The target is a DUF1858 domain-containing protein from a Nitrospirota bacterium, possibly a single domain of it: MLYNMPVPDGINADTKVSTLFREYPETIDYLLSLGLCECKDTIVMALKEVAKEKGMDLDKLLREVKSRVR

The starting binder is an antibody Fv: VH: DVQLQQSGAELVRPGASVKLSCKASGYTFTSFPMHWVKQTPVHGLEWIGAIYPGSGINAYSQKFKGKATKTADKSSSTAYMELRSLTSEDSAVYYCTIFNLRIGGLDYWGQGTLVTVSS VL: DIVMTQSPKSMSMSVGERVTLSCKASENNIWGPSWYQQKPEQSPKLLIYGDSNRYTGVPDRFTGSGSATDFTLTLSSVQAEDLADYYCGQEGVLSGTFGAGTKLELK

Numbering is sequential along each chain. Binder residues are marked VH or VL, and unmarked residues belong to the target. All structures and binding effects described here are computed predictions, not experimental observations.

The site comprises the helical residues Ser18, Phe21, Arg22, Pro25, Ile28, Asp29, Leu32 and Ser33, with Glu38 and Ile43 in loops. At the start, CDR-H2 (VH Tyr52, Ser55 and Ile57) covers Ile28, Asp29 and Leu32, while CDR-H3 (VH Leu101 and Arg102) meets Pro25, Glu26 and Ile28. CDR-L1 (VL Glu27, Ile30 and Trp31) reaches Phe21, Arg22, Glu38, Lys40 and Ile43, and CDR-L3 (VL Val93 and Leu94) touches Phe21, Ile28, Leu32 and Glu38. Each mutant is compared with the parent sequence, the best design up to that point.

## Mutant 1

VL Ile30Phe is predicted to stabilize the complex. The isoleucine rests against Arg22 and Ile43; the phenylalanine keeps these contacts, extends to Ser18 and Phe21, and adds a backbone hydrogen bond to Arg22. Nearby contacts also shift, with VL Leu94 gaining a backbone hydrogen bond to Glu38. The broad ring probably covers this partly nonpolar patch more fully. The mutant becomes the parent sequence.

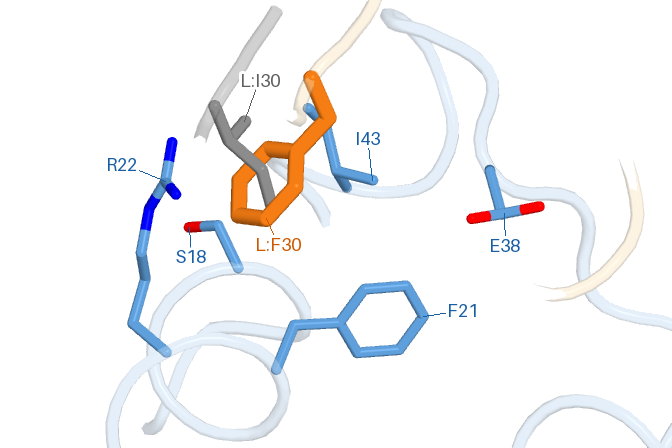
VL Ile30Phe beside Ser18, Phe21, Arg22, Glu38 and Ile43, with the old side chain gray, the new one orange and target residues blue. Only one of the repeated predictions is pictured each time, with dashes for its possible hydrogen bonds; the description keeps to bonds found in a majority of the models.

## Mutant 2

With VH Gly54Ala and VH Leu101Val, predicted affinity decreases sharply. The valine still meets Pro25 and Ile28, and the alanine, like the glycine, only grazes Asp29. However, the backbone hydrogen bonds from VH Ser55 to Asp29 and from VL Phe30 to Arg22 disappear. Either a shorter side chain or a less flexible CDR-H2 could unsettle the fit.

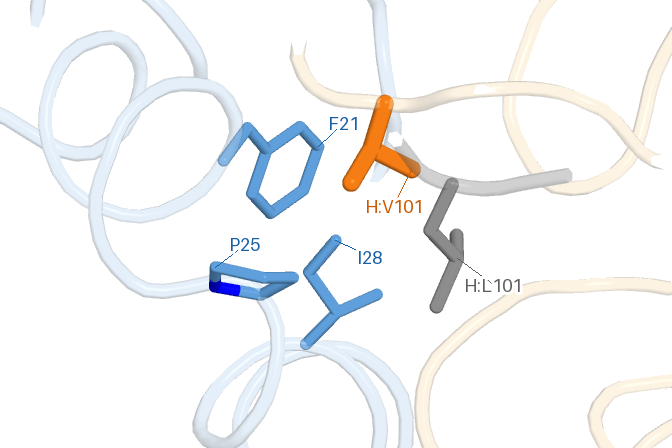
VH Leu101Val with Phe21, Pro25 and Ile28.

## Mutant 3

VH Tyr52Asn together with VH Leu101Trp is predicted to destabilize the complex greatly. The asparagine gives up the tyrosine's packing against Ile28 and Asp29, and the tryptophan leaves Ile28 to lie against Arg22, Glu23 and Pro25. The binder shifts, meeting Tyr3 but losing the same backbone hydrogen bonds as mutant 2. The indole may be too large for the leucine's place, although the loss of the tyrosine ring could matter as much.

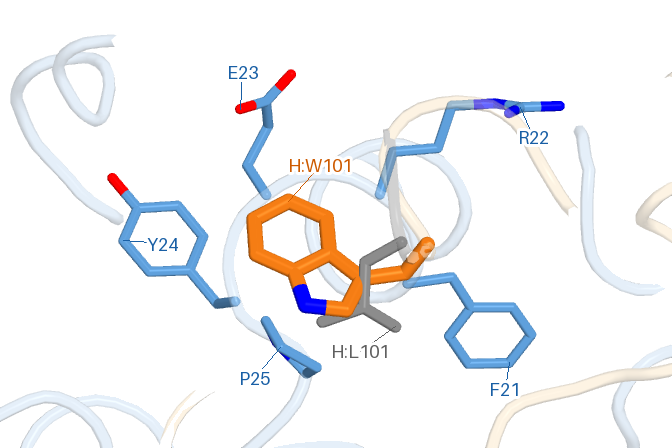
VH Leu101Trp near Phe21, Arg22, Glu23, Tyr24 and Pro25, with the old binder superposed on the new pose.

## Mutant 4

Predicted affinity increases with VH Tyr52Phe and VL Trp31Tyr. The ring at VH 52 stays against Asp29 and exchanges Ile28 for Leu32, a nonpolar neighbor suited to phenylalanine. VL Tyr31 lies against Glu38, without the tryptophan's hydrogen bond to it or its contact with Ile28. VL Phe30 now also reaches Glu38, and VH Arg102 regains its starting salt bridge to Glu26. The gain cannot be assigned to either mutation, and both enter the parent sequence.

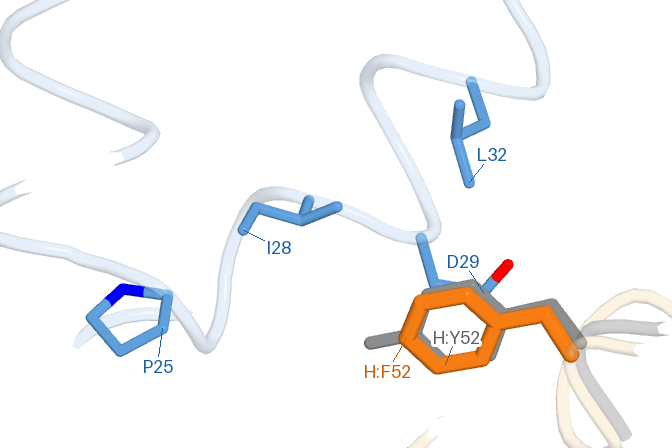
VH Tyr52Phe with Pro25, Ile28, Asp29 and Leu32.

## Mutant 5

The combination of VL Glu27Asp and VL Tyr31Gly strongly decreases predicted affinity. No reliable binding mode emerges, so new contacts cannot be described. In the parent sequence, VL Glu27 only brushes Lys40, whereas VL Tyr31 packs against Glu38. Removing the ring and loosening CDR-L1 with a glycine is the likelier cause, though it is not tested alone.

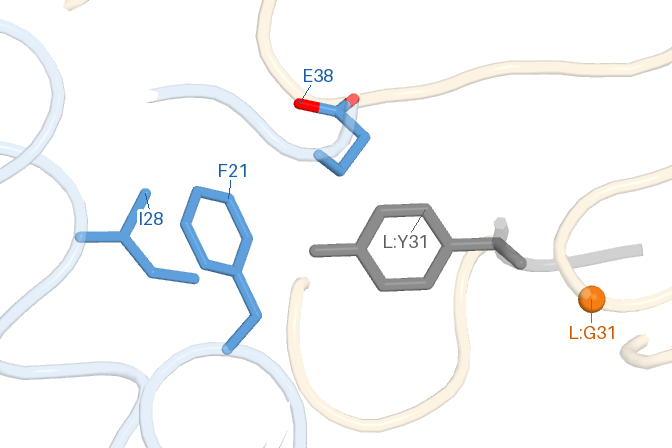
VL Tyr31Gly near Phe21, Ile28 and Glu38, with the mutant superposed on the earlier design's pose.

## Mutant 6

VH Arg102Asn and VL Phe30Ile are together predicted to destabilize the complex. The short, neutral asparagine cannot form the salt bridge to Glu26 and hardly reaches Pro25. The isoleucine keeps Phe21 and Arg22 but loses Ser18, Glu38, Ile43 and the backbone hydrogen bond. A new hydrogen bond from VL Ser95 to Glu38 apparently does not compensate for these combined losses.

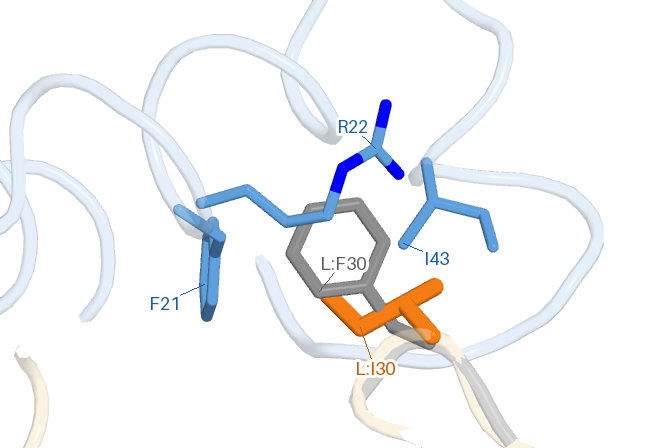
VL Phe30Ile near Phe21, Arg22 and Ile43, with the old binder superposed on the new pose.

## Mutant 7

A large decrease in predicted affinity follows VH Gly54Leu with VH Arg102Leu. VH Leu102 keeps Pro25 and adds Met5, but has no charge to pair with Glu26. VH Leu54 presses against Asp29, which the glycine scarcely touches, and VH Ser55 again loses its backbone hydrogen bond there. A nonpolar side chain crowding this carboxylate may account for part of the cost.

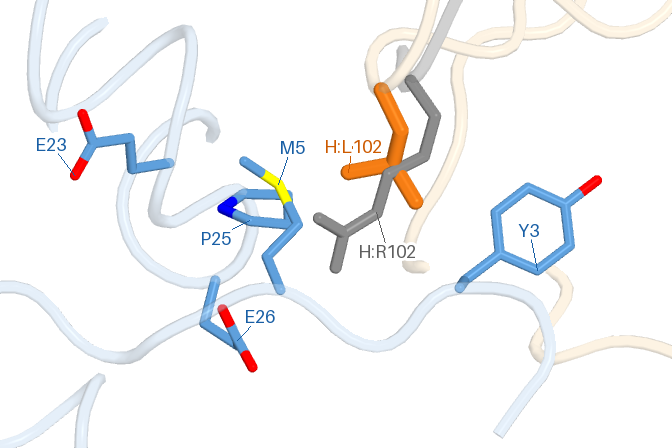
VH Arg102Leu with Tyr3, Met5, Glu23, Pro25 and Glu26.

## Mutant 8

Pairing VH Phe52Trp with VH Gly54Pro is predicted to destabilize the complex substantially. The tryptophan hydrogen-bonds to Asp29 but trades Leu32 for Pro25 and Ile28, while the proline makes little contact. VH Leu101 loses Ile28, VH Ile57 loses Ser33, and the VH Ser55 backbone bond breaks. Despite new polar contacts to Glu23 and Glu38, the larger ring, the rigid proline or both seem to displace useful interactions.

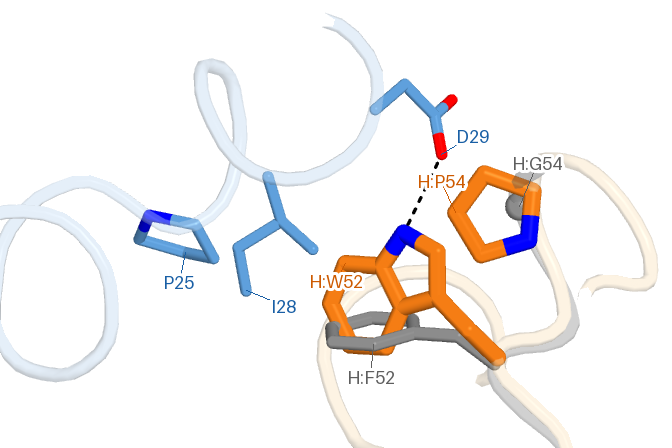
VH Phe52Trp and VH Gly54Pro near Pro25, Ile28 and Asp29, with the old binder superposed on the new pose.

## Mutant 9

Predicted affinity decreases with VL Ser95Arg. An arginine could in principle pair with Glu38, but it remains as marginal a contact as the serine. The salt bridge from VH Arg102 to Glu26 is lost elsewhere, and the local contacts offer no clear explanation for the result.

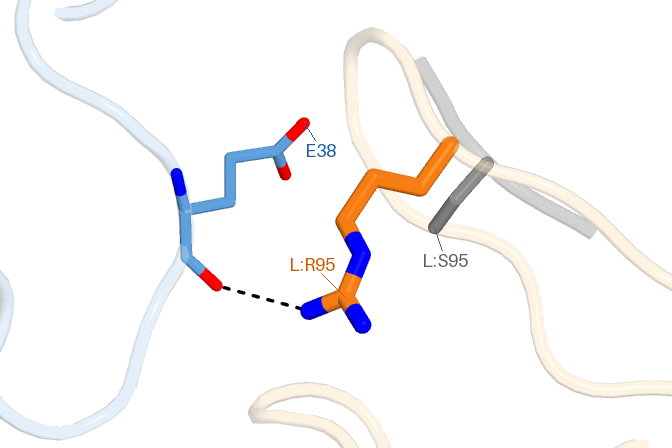
VL Ser95Arg beside Glu38.

## Mutant 10

VH Phe52Ile combined with VL Phe30Met is predicted to destabilize the complex severely, and no dependable pose is found. The mutations remove the ring that covers Asp29 and Leu32 and the ring that spans Ser18, Phe21, Arg22, Glu38 and Ile43. Both replacements are hydrophobic, which suggests that shape also matters at one or both positions.

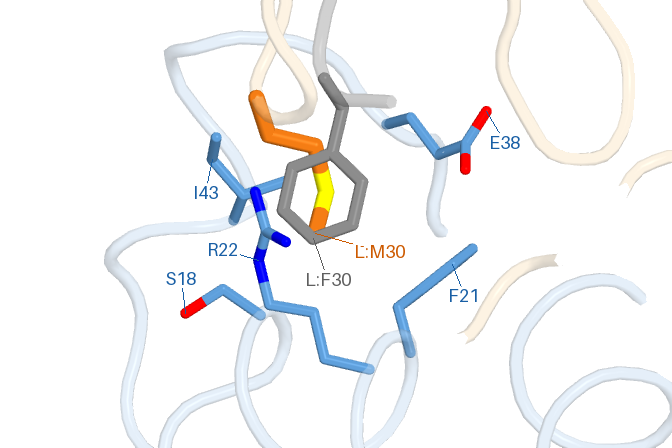
VL Phe30Met with Ser18, Phe21, Arg22, Glu38 and Ile43.

## Mutant 11

VH Thr28Asn and VH Phe32Asp, both in CDR-H1, increase predicted affinity. Neither position makes a lasting contact with the target before or after, and VH Arg102 actually loses its hold on Pro25 and Glu26. The contacts do not explain the gain; an indirect effect on loop shape or charge is possible. Both mutations join the parent sequence.

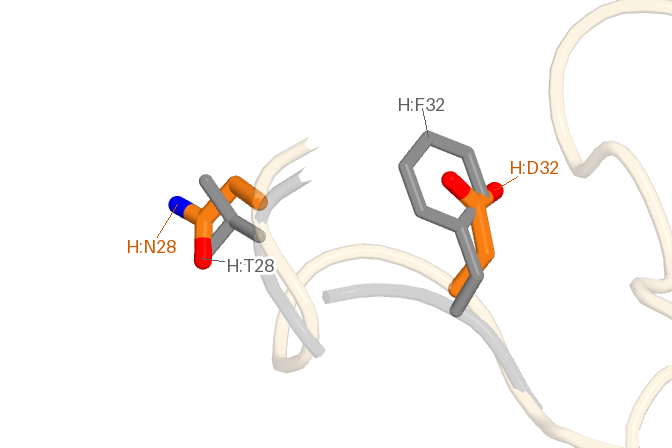
VH Phe32Asp and VH Thr28Asn, with no target residue close enough to be drawn.

## Mutant 12

With VH Phe52Asn and VH Arg102Met, the complex is predicted to be greatly destabilized, and its arrangement is uncertain. VH Arg102 now has only slight contact with Pro25, so the more evident loss is the phenylalanine's packing against Asp29 and Leu32. A small polar amide is probably a poor partner for Leu32, but the methionine may also contribute.

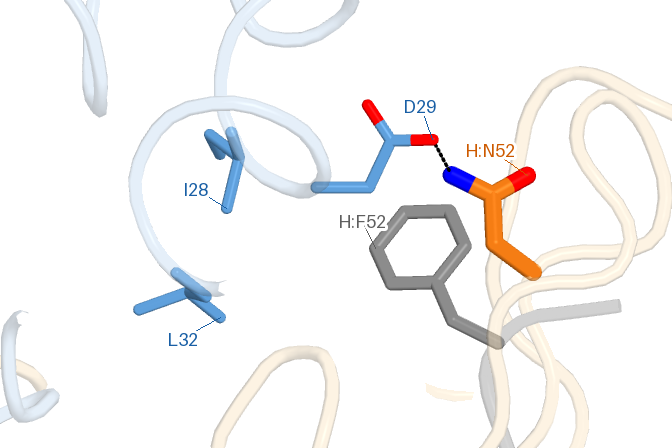
VH Phe52Asn with Ile28, Asp29 and Leu32.

## Mutant 13

VL Phe30Val alone causes a steep decrease in predicted affinity. The valine retains only Arg22 and Ile43 and lacks the backbone hydrogen bond, while VL Tyr31 comes away from Glu38. VL Leu94 and VL Ser95 gain hydrogen bonds to Glu38, but these appear unable to replace the surface covered by the ring.

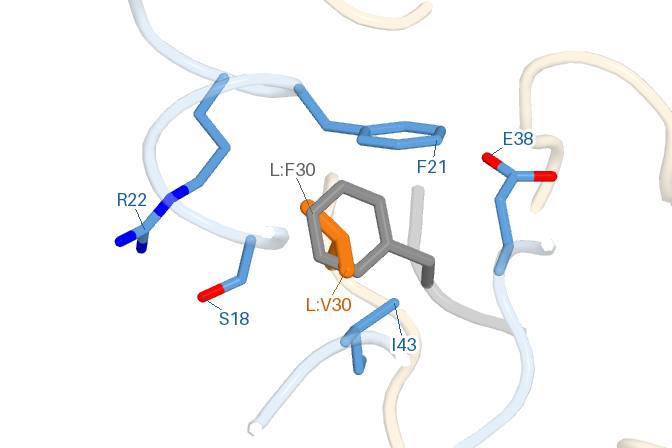
VL Phe30Val with Ser18, Phe21, Arg22, Glu38 and Ile43.

## Mutant 14

VH Phe52Gly is predicted to destabilize the complex. Without a side chain, the position loses Leu32 and barely reaches Asp29, and VH Ile57 loses Ser33. VL Val93 picks up Leu32 and VH Arg102 returns to Pro25, which may limit the damage. The ring thus appears useful, but its removal alone is predicted to cost less than the double mutations at this position in mutants 10 and 12.

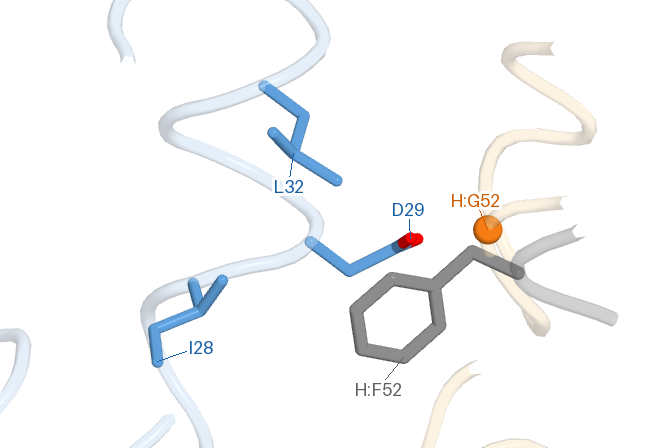
VH Phe52Gly with Ile28, Asp29 and Leu32.

## Mutant 15

Predicted affinity decreases greatly with VH Leu101Arg and VL Gly92Phe. The arginine abandons Pro25 and Ile28 to pack against and hydrogen-bond with Arg22. The phenylalanine meets Glu38 and Ile43, where the glycine only skims Glu38. These contacts belong to a different binding mode, suggesting that the original one cannot accommodate the charge at VH 101, the bulk at VL 92, or both.

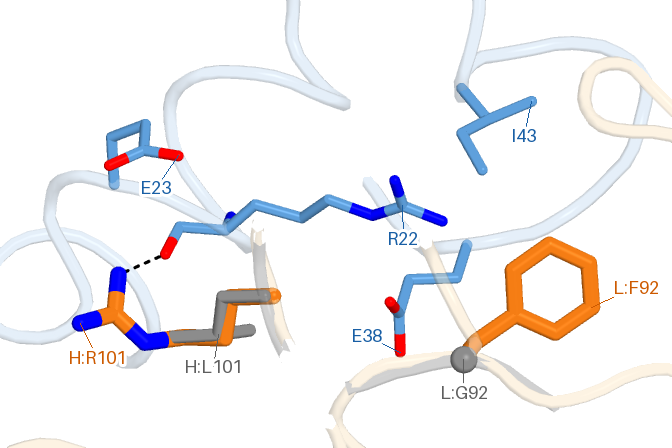
VH Leu101Arg and VL Gly92Phe near Arg22, Glu23, Glu38 and Ile43, with the old binder superposed on the new pose.

## Mutant 16

VL Phe30Ile, this time alone, is predicted to destabilize the complex strongly. The isoleucine keeps Phe21, Ile43 and the backbone hydrogen bond to Arg22, but loses packing against Ser18, Arg22 and Glu38. VL Tyr31 again leaves Glu38. Because the hydrogen bond survives, the phenylalanine's advantage probably lies mainly in its wider packing.

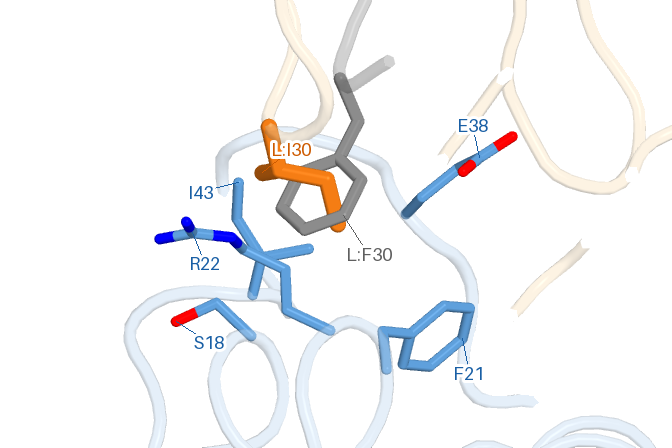
VL Phe30Ile with Ser18, Phe21, Arg22, Glu38 and Ile43.

## Final design

Mutant 11 is the best design overall, with a confidently modelled interface and much higher predicted affinity than the start. It carries VH Thr28Asn, VH Phe32Asp, VH Tyr52Phe, VL Ile30Phe and VL Trp31Tyr.

Its sequence is: VH: DVQLQQSGAELVRPGASVKLSCKASGYNFTSDPMHWVKQTPVHGLEWIGAIFPGSGINAYSQKFKGKATKTADKSSSTAYMELRSLTSEDSAVYYCTIFNLRIGGLDYWGQGTLVTVSS VL: DIVMTQSPKSMSMSVGERVTLSCKASENNFYGPSWYQQKPEQSPKLLIYGDSNRYTGVPDRFTGSGSATDFTLTLSSVQAEDLADYYCGQEGVLSGTFGAGTKLELK

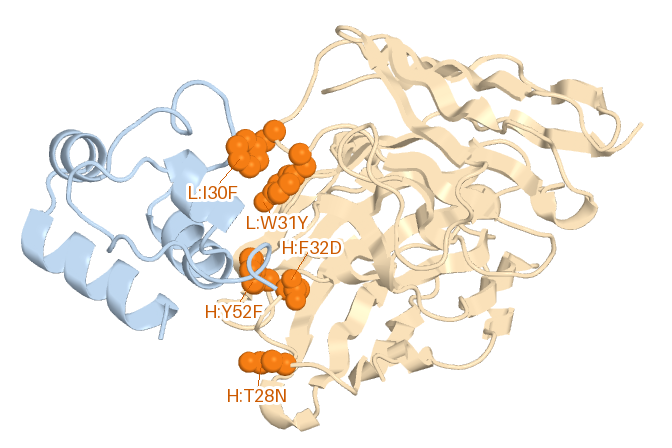
The final complex, with the target pale blue, the binder pale orange and side chains that differ from the start as orange spheres.

## What the predictions favor

The clearest preference is for phenylalanine at VL 30, spanning Ser18, Phe21, Arg22, Glu38 and Ile43; isoleucine and valine cover less and lower predicted affinity. The predictions also favor phenylalanine at VH 52 against Asp29 and Leu32, alongside tyrosine at VL 31 against Glu38. Asparagine at VH 28 and aspartate at VH 32 are favored as a pair, for reasons the contacts do not reveal.

Aliphatic side chains complete the nonpolar interface: VH Leu101 on Pro25 and Ile28, VH Ile57 on Leu32 and Ser33, VL Val93 on Phe21 and Ile28, and VL Leu94 on Leu32. Hydrogen bonds run from VH Ser55 to Asp29, and from the backbones of VL Phe30 and VL Val93 to Arg22 and Glu38, respectively. The salt bridge to Glu26 appears dispensable.

The predictions argue against removing the aromatic rings, placing arginine at VL 95, or replacing VH Gly54, VH Leu101 or VL Gly92, although those last three are changed only in double mutants. Every replacement of VH Gly54 coincides with loss of the VH Ser55 backbone bond, so a small, flexible residue is the safer choice beside Asp29.